# Changing a nanobody against a Mov34/MPN/PAD-1 family protein

The surface this nanobody covers on its target, a Mov34/MPN/PAD-1 family protein from an unclassified Sphingobium, combines a helix bearing proline, leucine and histidine side chains with neighboring stretches rich in acidic residues.

Target sequence: MASDKDVVMAVKLSRSLYDRIICLARAEPEHEVCGLLLGNLTHITDIRPAPNVAEDASVRFEIDPAILLATHREARANRTPVVGHYHSHPNGSSAPSVADGADAGADGLLWLIVGHDDARLWRAVGQGVHNCFQTEDLILLPG

Starting nanobody: DVQLVESGGGLVQPGGSLRLSCAASESIADINYIAWYRQGPGEQRELVAVISRSGITAYADSVKGRFTISRDNAKNMVYLLMSNLRPEDTAVYYCNRFNARPWGQGTQVTVSS

None of these binders has been made or assayed; all structures and outcomes are predictions. Residues are numbered sequentially along each chain, not by an antibody scheme, and belong to the binder unless marked as the target's. Each mutant is built from and compared with the best design so far, initially the starting nanobody.

## R53I

What does R53I do in CDR2? It leaves predicted stability about the same and is not kept. Arginine forms a salt bridge with target D103 but sits near the positive target R60, while isoleucine only grazes target R60 and E62. Losing an attraction and a repulsion together may even out.

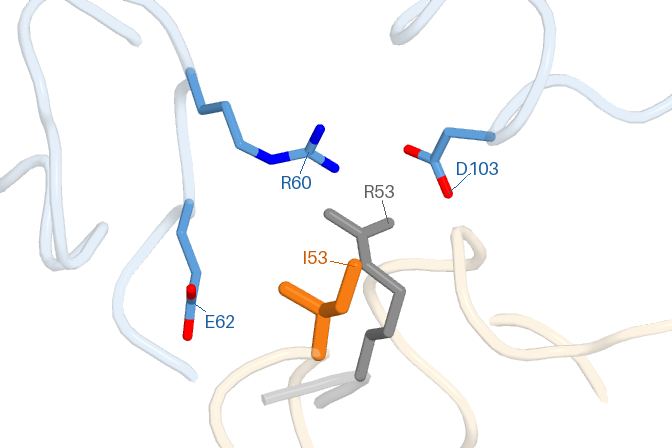
R53I with target R60, E62 and D103, showing the old side chain in gray, the new in orange and target residues in blue. Here and below, any dashes link polar atoms that lie close in one sampled model; the discussion ignores those that don't recur across predictions.

## S54H

How does S54H fare? It is predicted to destabilize the complex and is dropped. Serine and histidine both hydrogen-bond to target E62, so the contacts do not explain the loss.

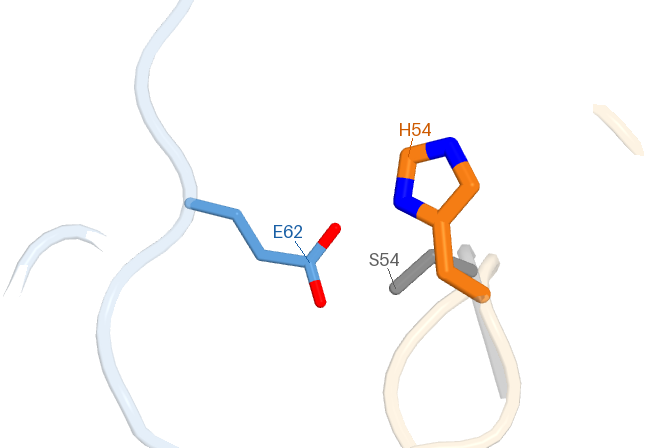
S54H beside target E62.

## S54D/I56L/Y59F

What follows from S54D/I56L/Y59F? The complex is predicted to be less stable, so the starting design stays. Aspartate replaces a hydrogen bond to target E62 with a like charge, a plausible cause. L56 still rests on target V53 and P65, and position 59 remains peripheral.

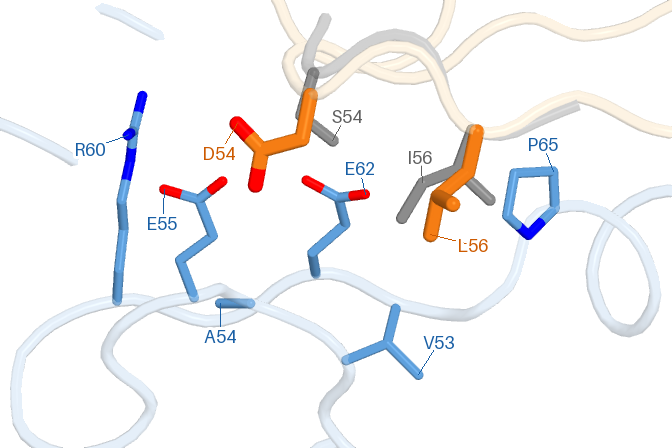
S54D and I56L near target V53, E62 and P65.

## N32S/Y33L/S54Y

How does the complex respond to N32S/Y33L/S54Y? Strong destabilization is predicted, and the mutant is discarded. It cannot be placed reliably, so its contacts are unknown. Previously, Y33 lies against target E62, I63 and L68, and S54 bonds to target E62; disturbing both may be costly.

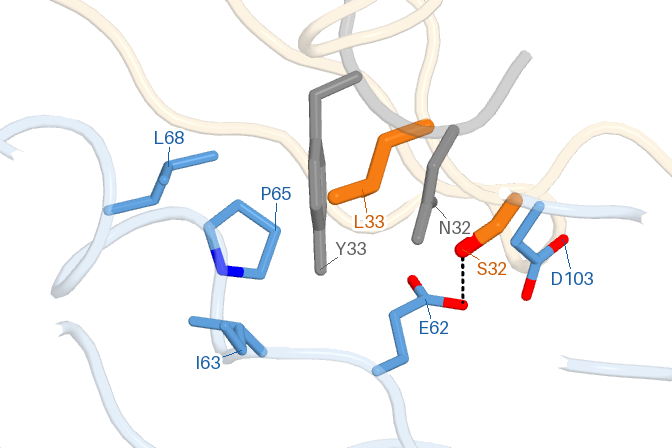
Y33L and N32S with target E62, I63, L68 and D103.

## D30T/I56V/T57H

What is the effect of D30T/I56V/T57H? Predicted stability hardly moves, and nothing is carried forward. Valine preserves isoleucine's hydrophobic contact with target V53 and P65, while positions 30 and 57 only skim the target before and after.

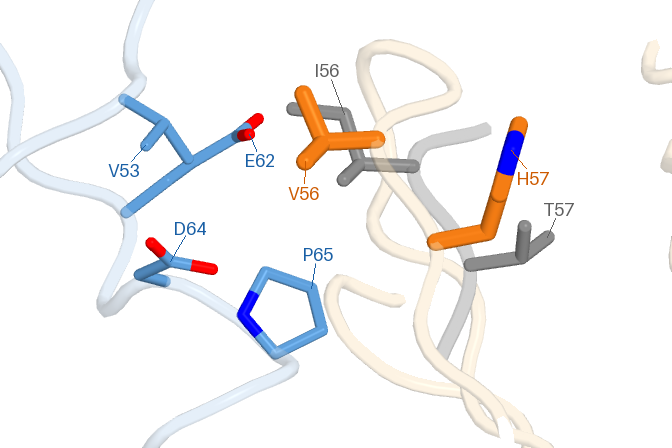
I56V and T57H near target V53 and P65.

## I56L/R97Y/F98L

Where does I56L/R97Y/F98L lead? It is predicted to be roughly neutral and is left behind. L56 retains the existing packing, and Y97 loses arginine's faint contact with target G105. L98 reaches target L68 but, unlike phenylalanine, not target H72. S52's packing against target E62 and N99's bond to target V82 also disappear, apparently at little net cost.

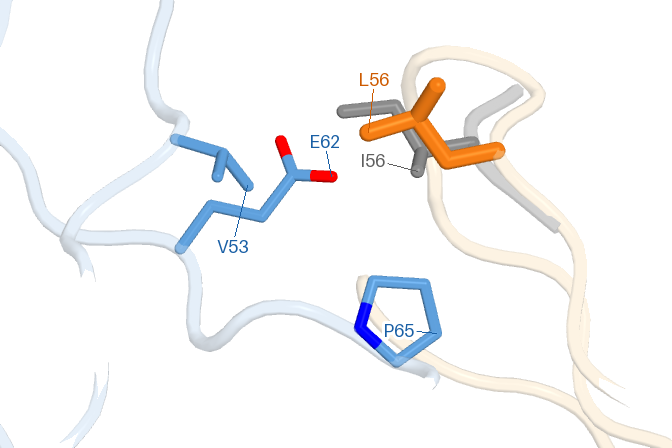
I56L with target V53, E62 and P65.

## Y33N/S52R/R53I

What happens with Y33N/S52R/R53I? It is predicted to destabilize the complex severely and is rejected. No dependable binding arrangement emerges. Since R53I alone is neutral, suspicion falls on the other changes; arginine may not fit where the small S52 hydrogen-bonds to target E62.

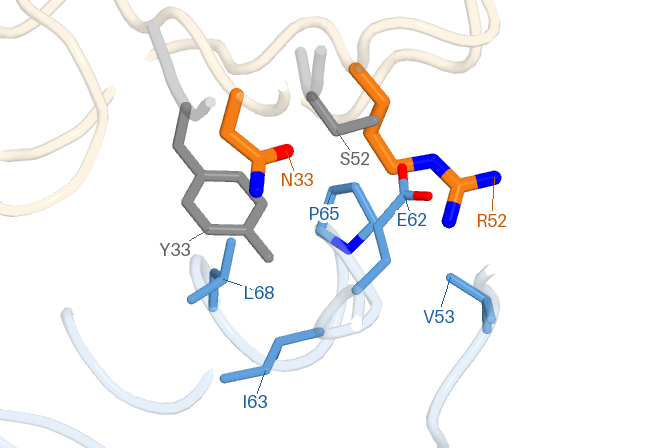
S52R and Y33N near target E62, I63, P65 and L68.

## Y33N/I56Y/N99S

How does Y33N/I56Y/N99S compare? Its predicted stability is about level, so it is not adopted. N33 keeps tyrosine's bond to the target I63 backbone, Y56 still covers target V53 and P65, and S99 loses the bond to target V82. New links, including N32 to target D103 and E46 to target R76, may offset this and a lost S52 hydrogen bond.

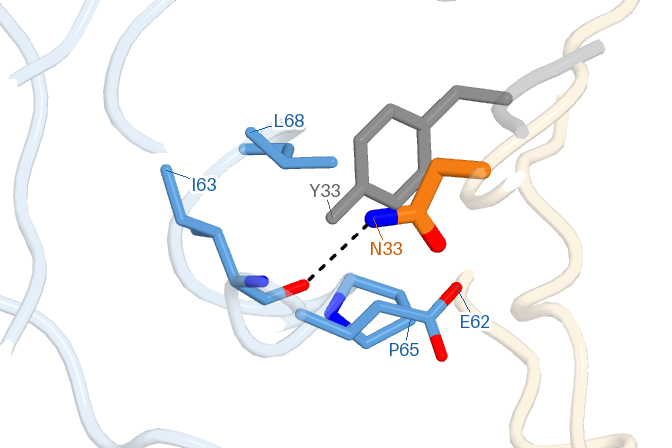
Y33N with target E62, I63 and L68.

## Y59F

Does Y59F matter on its own? It makes no appreciable difference to predicted stability and is set aside. Either ring merely brushes target L69, suggesting that the hydroxyl contributes little.

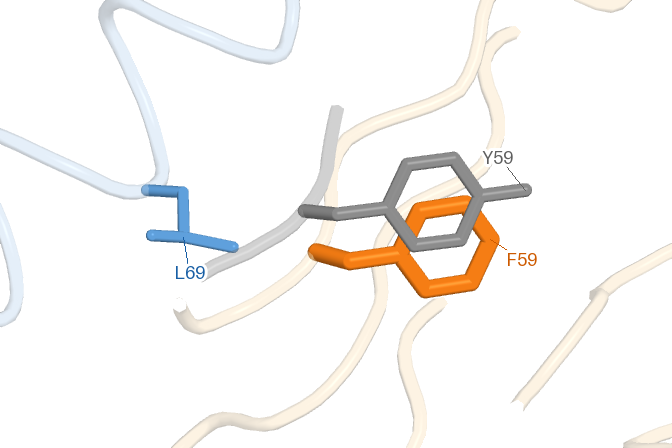
Y59F beside target L69.

## N99S

What about N99S alone? The complex is predicted to be about as stable, and N99 stays. Serine trades a hydrogen bond to the target V82 backbone for contact with target D107, while L47 slips off target H72. That bond appears dispensable.

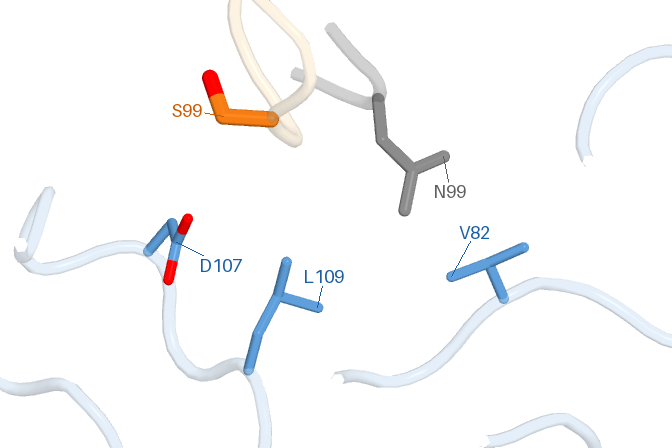
N99S with target V82, D107 and L109.

## Y33N/I34L/S52R

What comes of Y33N/I34L/S52R? A large destabilization is predicted, and the changes are dropped. There is no trustworthy structure to inspect. However, I34 has no steady target contact and Y33N is tolerated in another mutant, which points toward replacing S52 beside target E62.

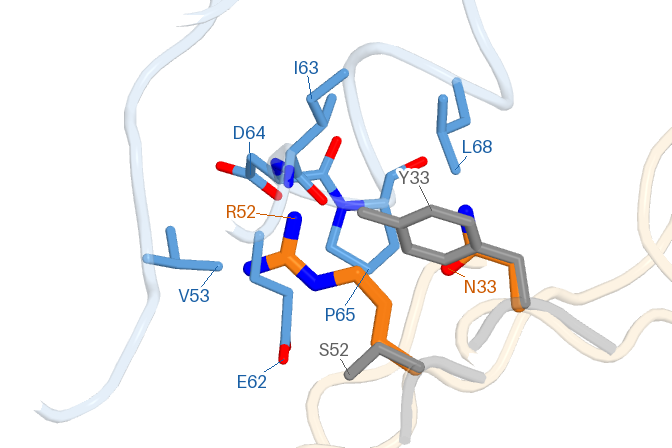
S52R and Y33N, laid onto the earlier design's pose, near target E62, I63 and P65.

## S52K

How does the single change S52K fare? It is predicted to destabilize the complex greatly, so serine stays. The binding position becomes uncertain. Although lysine could in principle pair with target E62, serine's hydrogen-bond partner, this spot probably lacks room for a long side chain.

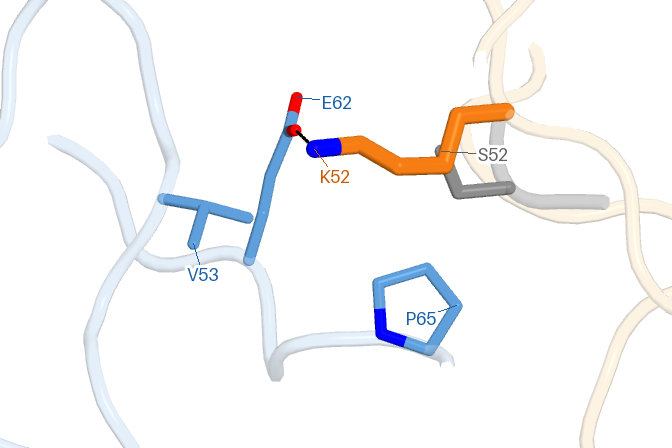
S52K with target V53, E62 and P65.

## S54R/T57L/A58L

What does S54R/T57L/A58L bring? Predicted stability falls steeply, and the mutant is discarded without a reliable structure. Beforehand, S54 bonds to target E62 and A58 nestles against target P65 and A66. Larger side chains may crowd these sites, though no single change can be blamed.

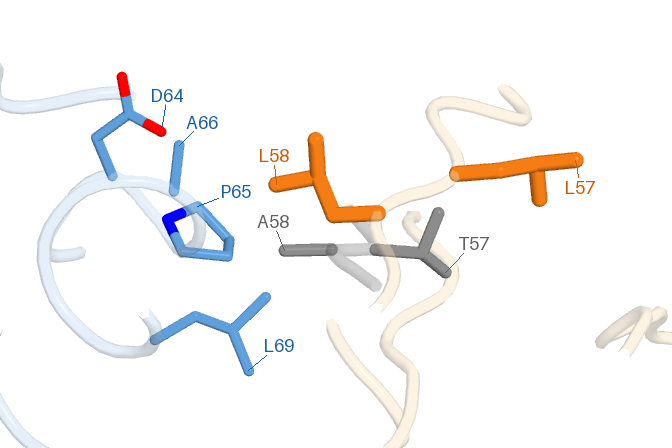
A58L and T57L near target P65, A66 and L69.

## V50Y/R97N/N99M

How does V50Y/R97N/N99M turn out? It is predicted to destabilize the complex sharply and is not kept. Its placement is unresolved. Tyrosine may be too bulky where V50 meets target P65, but the CDR3 changes near target G105 and V82 could also contribute.

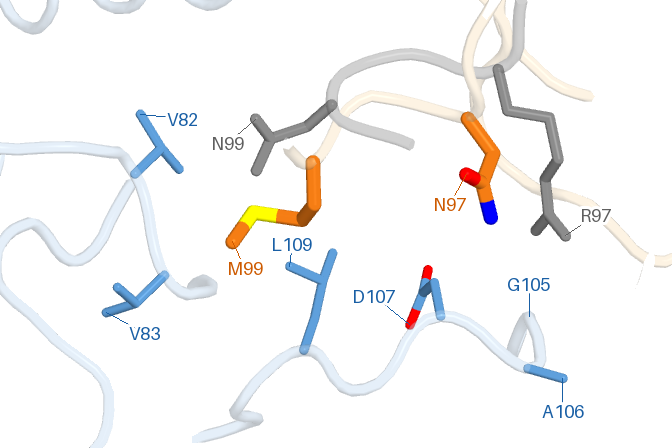
N99M and R97N near target V82, G105 and D107.

## Y59E

What does Y59E do? It is predicted to stabilize the complex and becomes the best design so far. Glutamate, like tyrosine, scarcely reaches target L69. Elsewhere A60 gains contact with target R73, while L47 leaves target H72 and N99 loses its bond to target V82. These shifts do not clearly explain the gain.

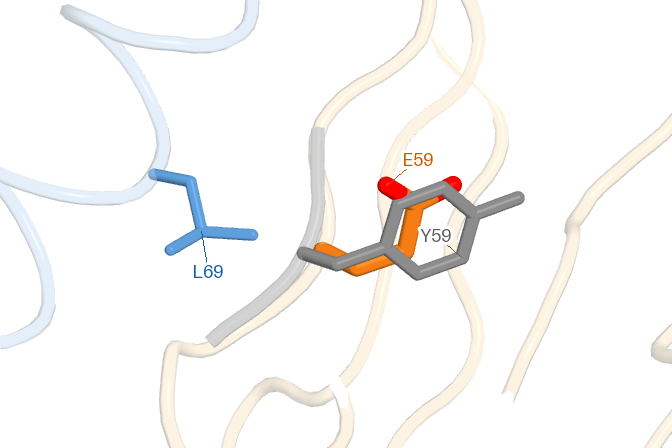
Y59E beside target L69.

## Y33N/I34L/E59Y

What happens when Y33N/I34L/E59Y alters CDR1 and restores Y59? Further stabilization is predicted, and all three changes are carried forward. N33 keeps contact with target E62 and L68 and the bond to the target I63 backbone, and its own backbone now bonds to target E62. Neighboring N32 gains hydrogen bonds to target R60 and F61, although framework links to target R73 and R76 are lost. Positions 34 and 59 make little or no contact. CDR1 may settle closer around the smaller asparagine, but no change is isolated.

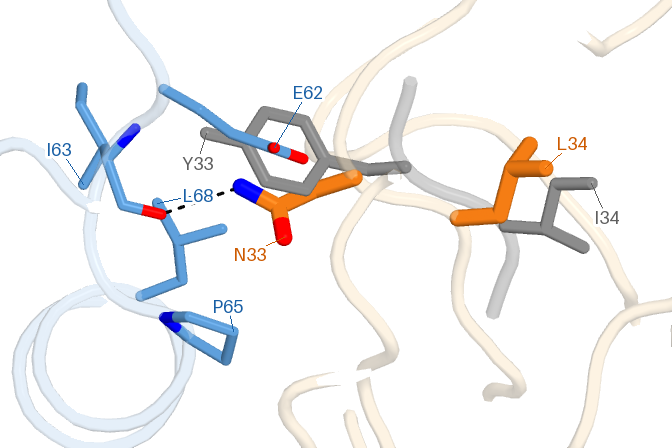
Y33N and I34L with target E62, I63 and L68.

## D30G/G55L/A100G

What is the result of D30G/G55L/A100G? It is predicted to stabilize the complex and takes over as the best design so far. None of these positions makes firm contact before or after, so the effect may be indirect, perhaps through loop shape. D1 gains a hydrogen bond to the target A106 backbone, R45 to target R76, and S52 to target E62, while N33 lets go of target E62 and I63.

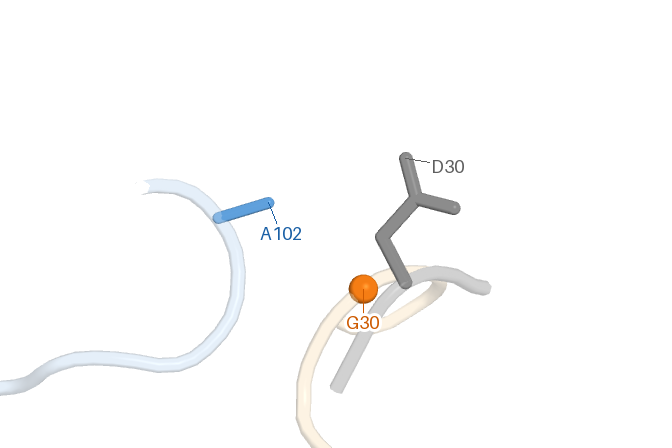
D30G near target A102.

## N33W/V50Y/R101K

How does N33W/V50Y/R101K compare? It is predicted to destabilize the complex heavily and is rejected. No credible arrangement is found. N33 sits against target L68 and V50 against target P65, so two large rings may overfill this region; R101 only grazes target D107. Both mutants containing V50Y fare badly, though it is never tried alone.

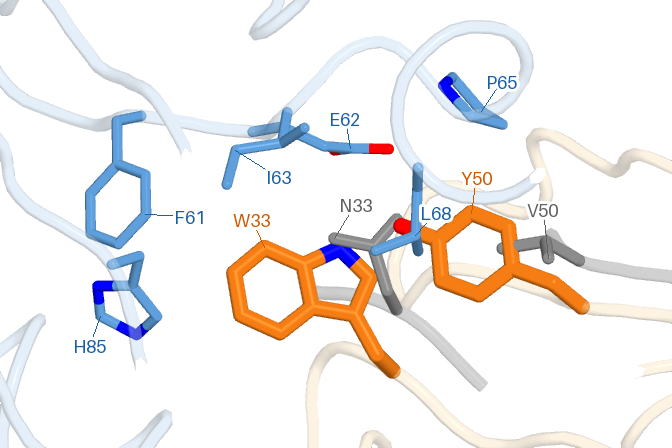
N33W and V50Y near target E62, I63, P65 and L68.

## The design with D30G/Y33N/I34L/G55L/A100G

The best design overall carries these five changes, with position 59 back to tyrosine. Its interface is modelled with confidence, and its complex is predicted to be far more stable than the starting one.

Final sequence: DVQLVESGGGLVQPGGSLRLSCAASESIAGINNLAWYRQGPGEQRELVAVISRSLITAYADSVKGRFTISRDNAKNMVYLLMSNLRPEDTAVYYCNRFNGRPWGQGTQVTVSS

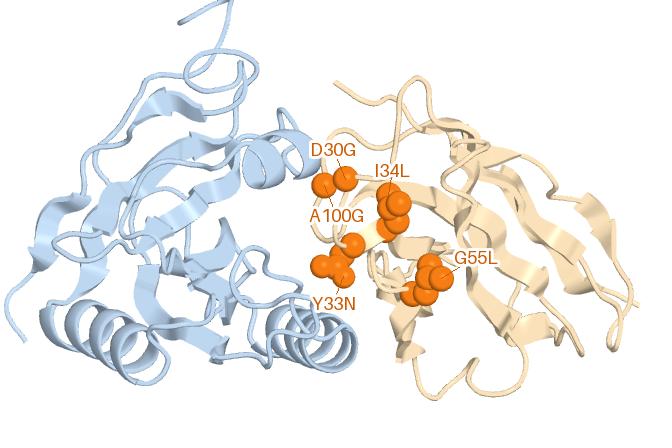
The whole final complex, with the target pale blue, the binder pale orange and side chains that differ from the start as orange spheres.

## What this target wants from a binder

The predictions favor small hydrogen-bond donors facing target E62, namely serines at 52 and 54. Along the target helix, they favor compact V50 and A58 against target P65, with Y37, L47 and F98 covering target L68, L69 and H72, and Q44 and the R45 backbone bonding to target R76. Position 56 keeps its packing with several aliphatic or aromatic side chains.

In CDR1, the favored design has modest polar residues, with N32 bonding to target F61 and D103 and N33 resting on target L68. R97 and N99 bond to the target backbone, though both can be replaced in the starting design with little predicted net effect.

The predictions argue most directly against long, positive side chains at 52 and histidine at 54. With less certainty, because the changes come in combinations, they also disfavor charge or bulk at 54 and larger residues at 50 and 58. Near target E62, a close fit appears to count for more than an opposite charge.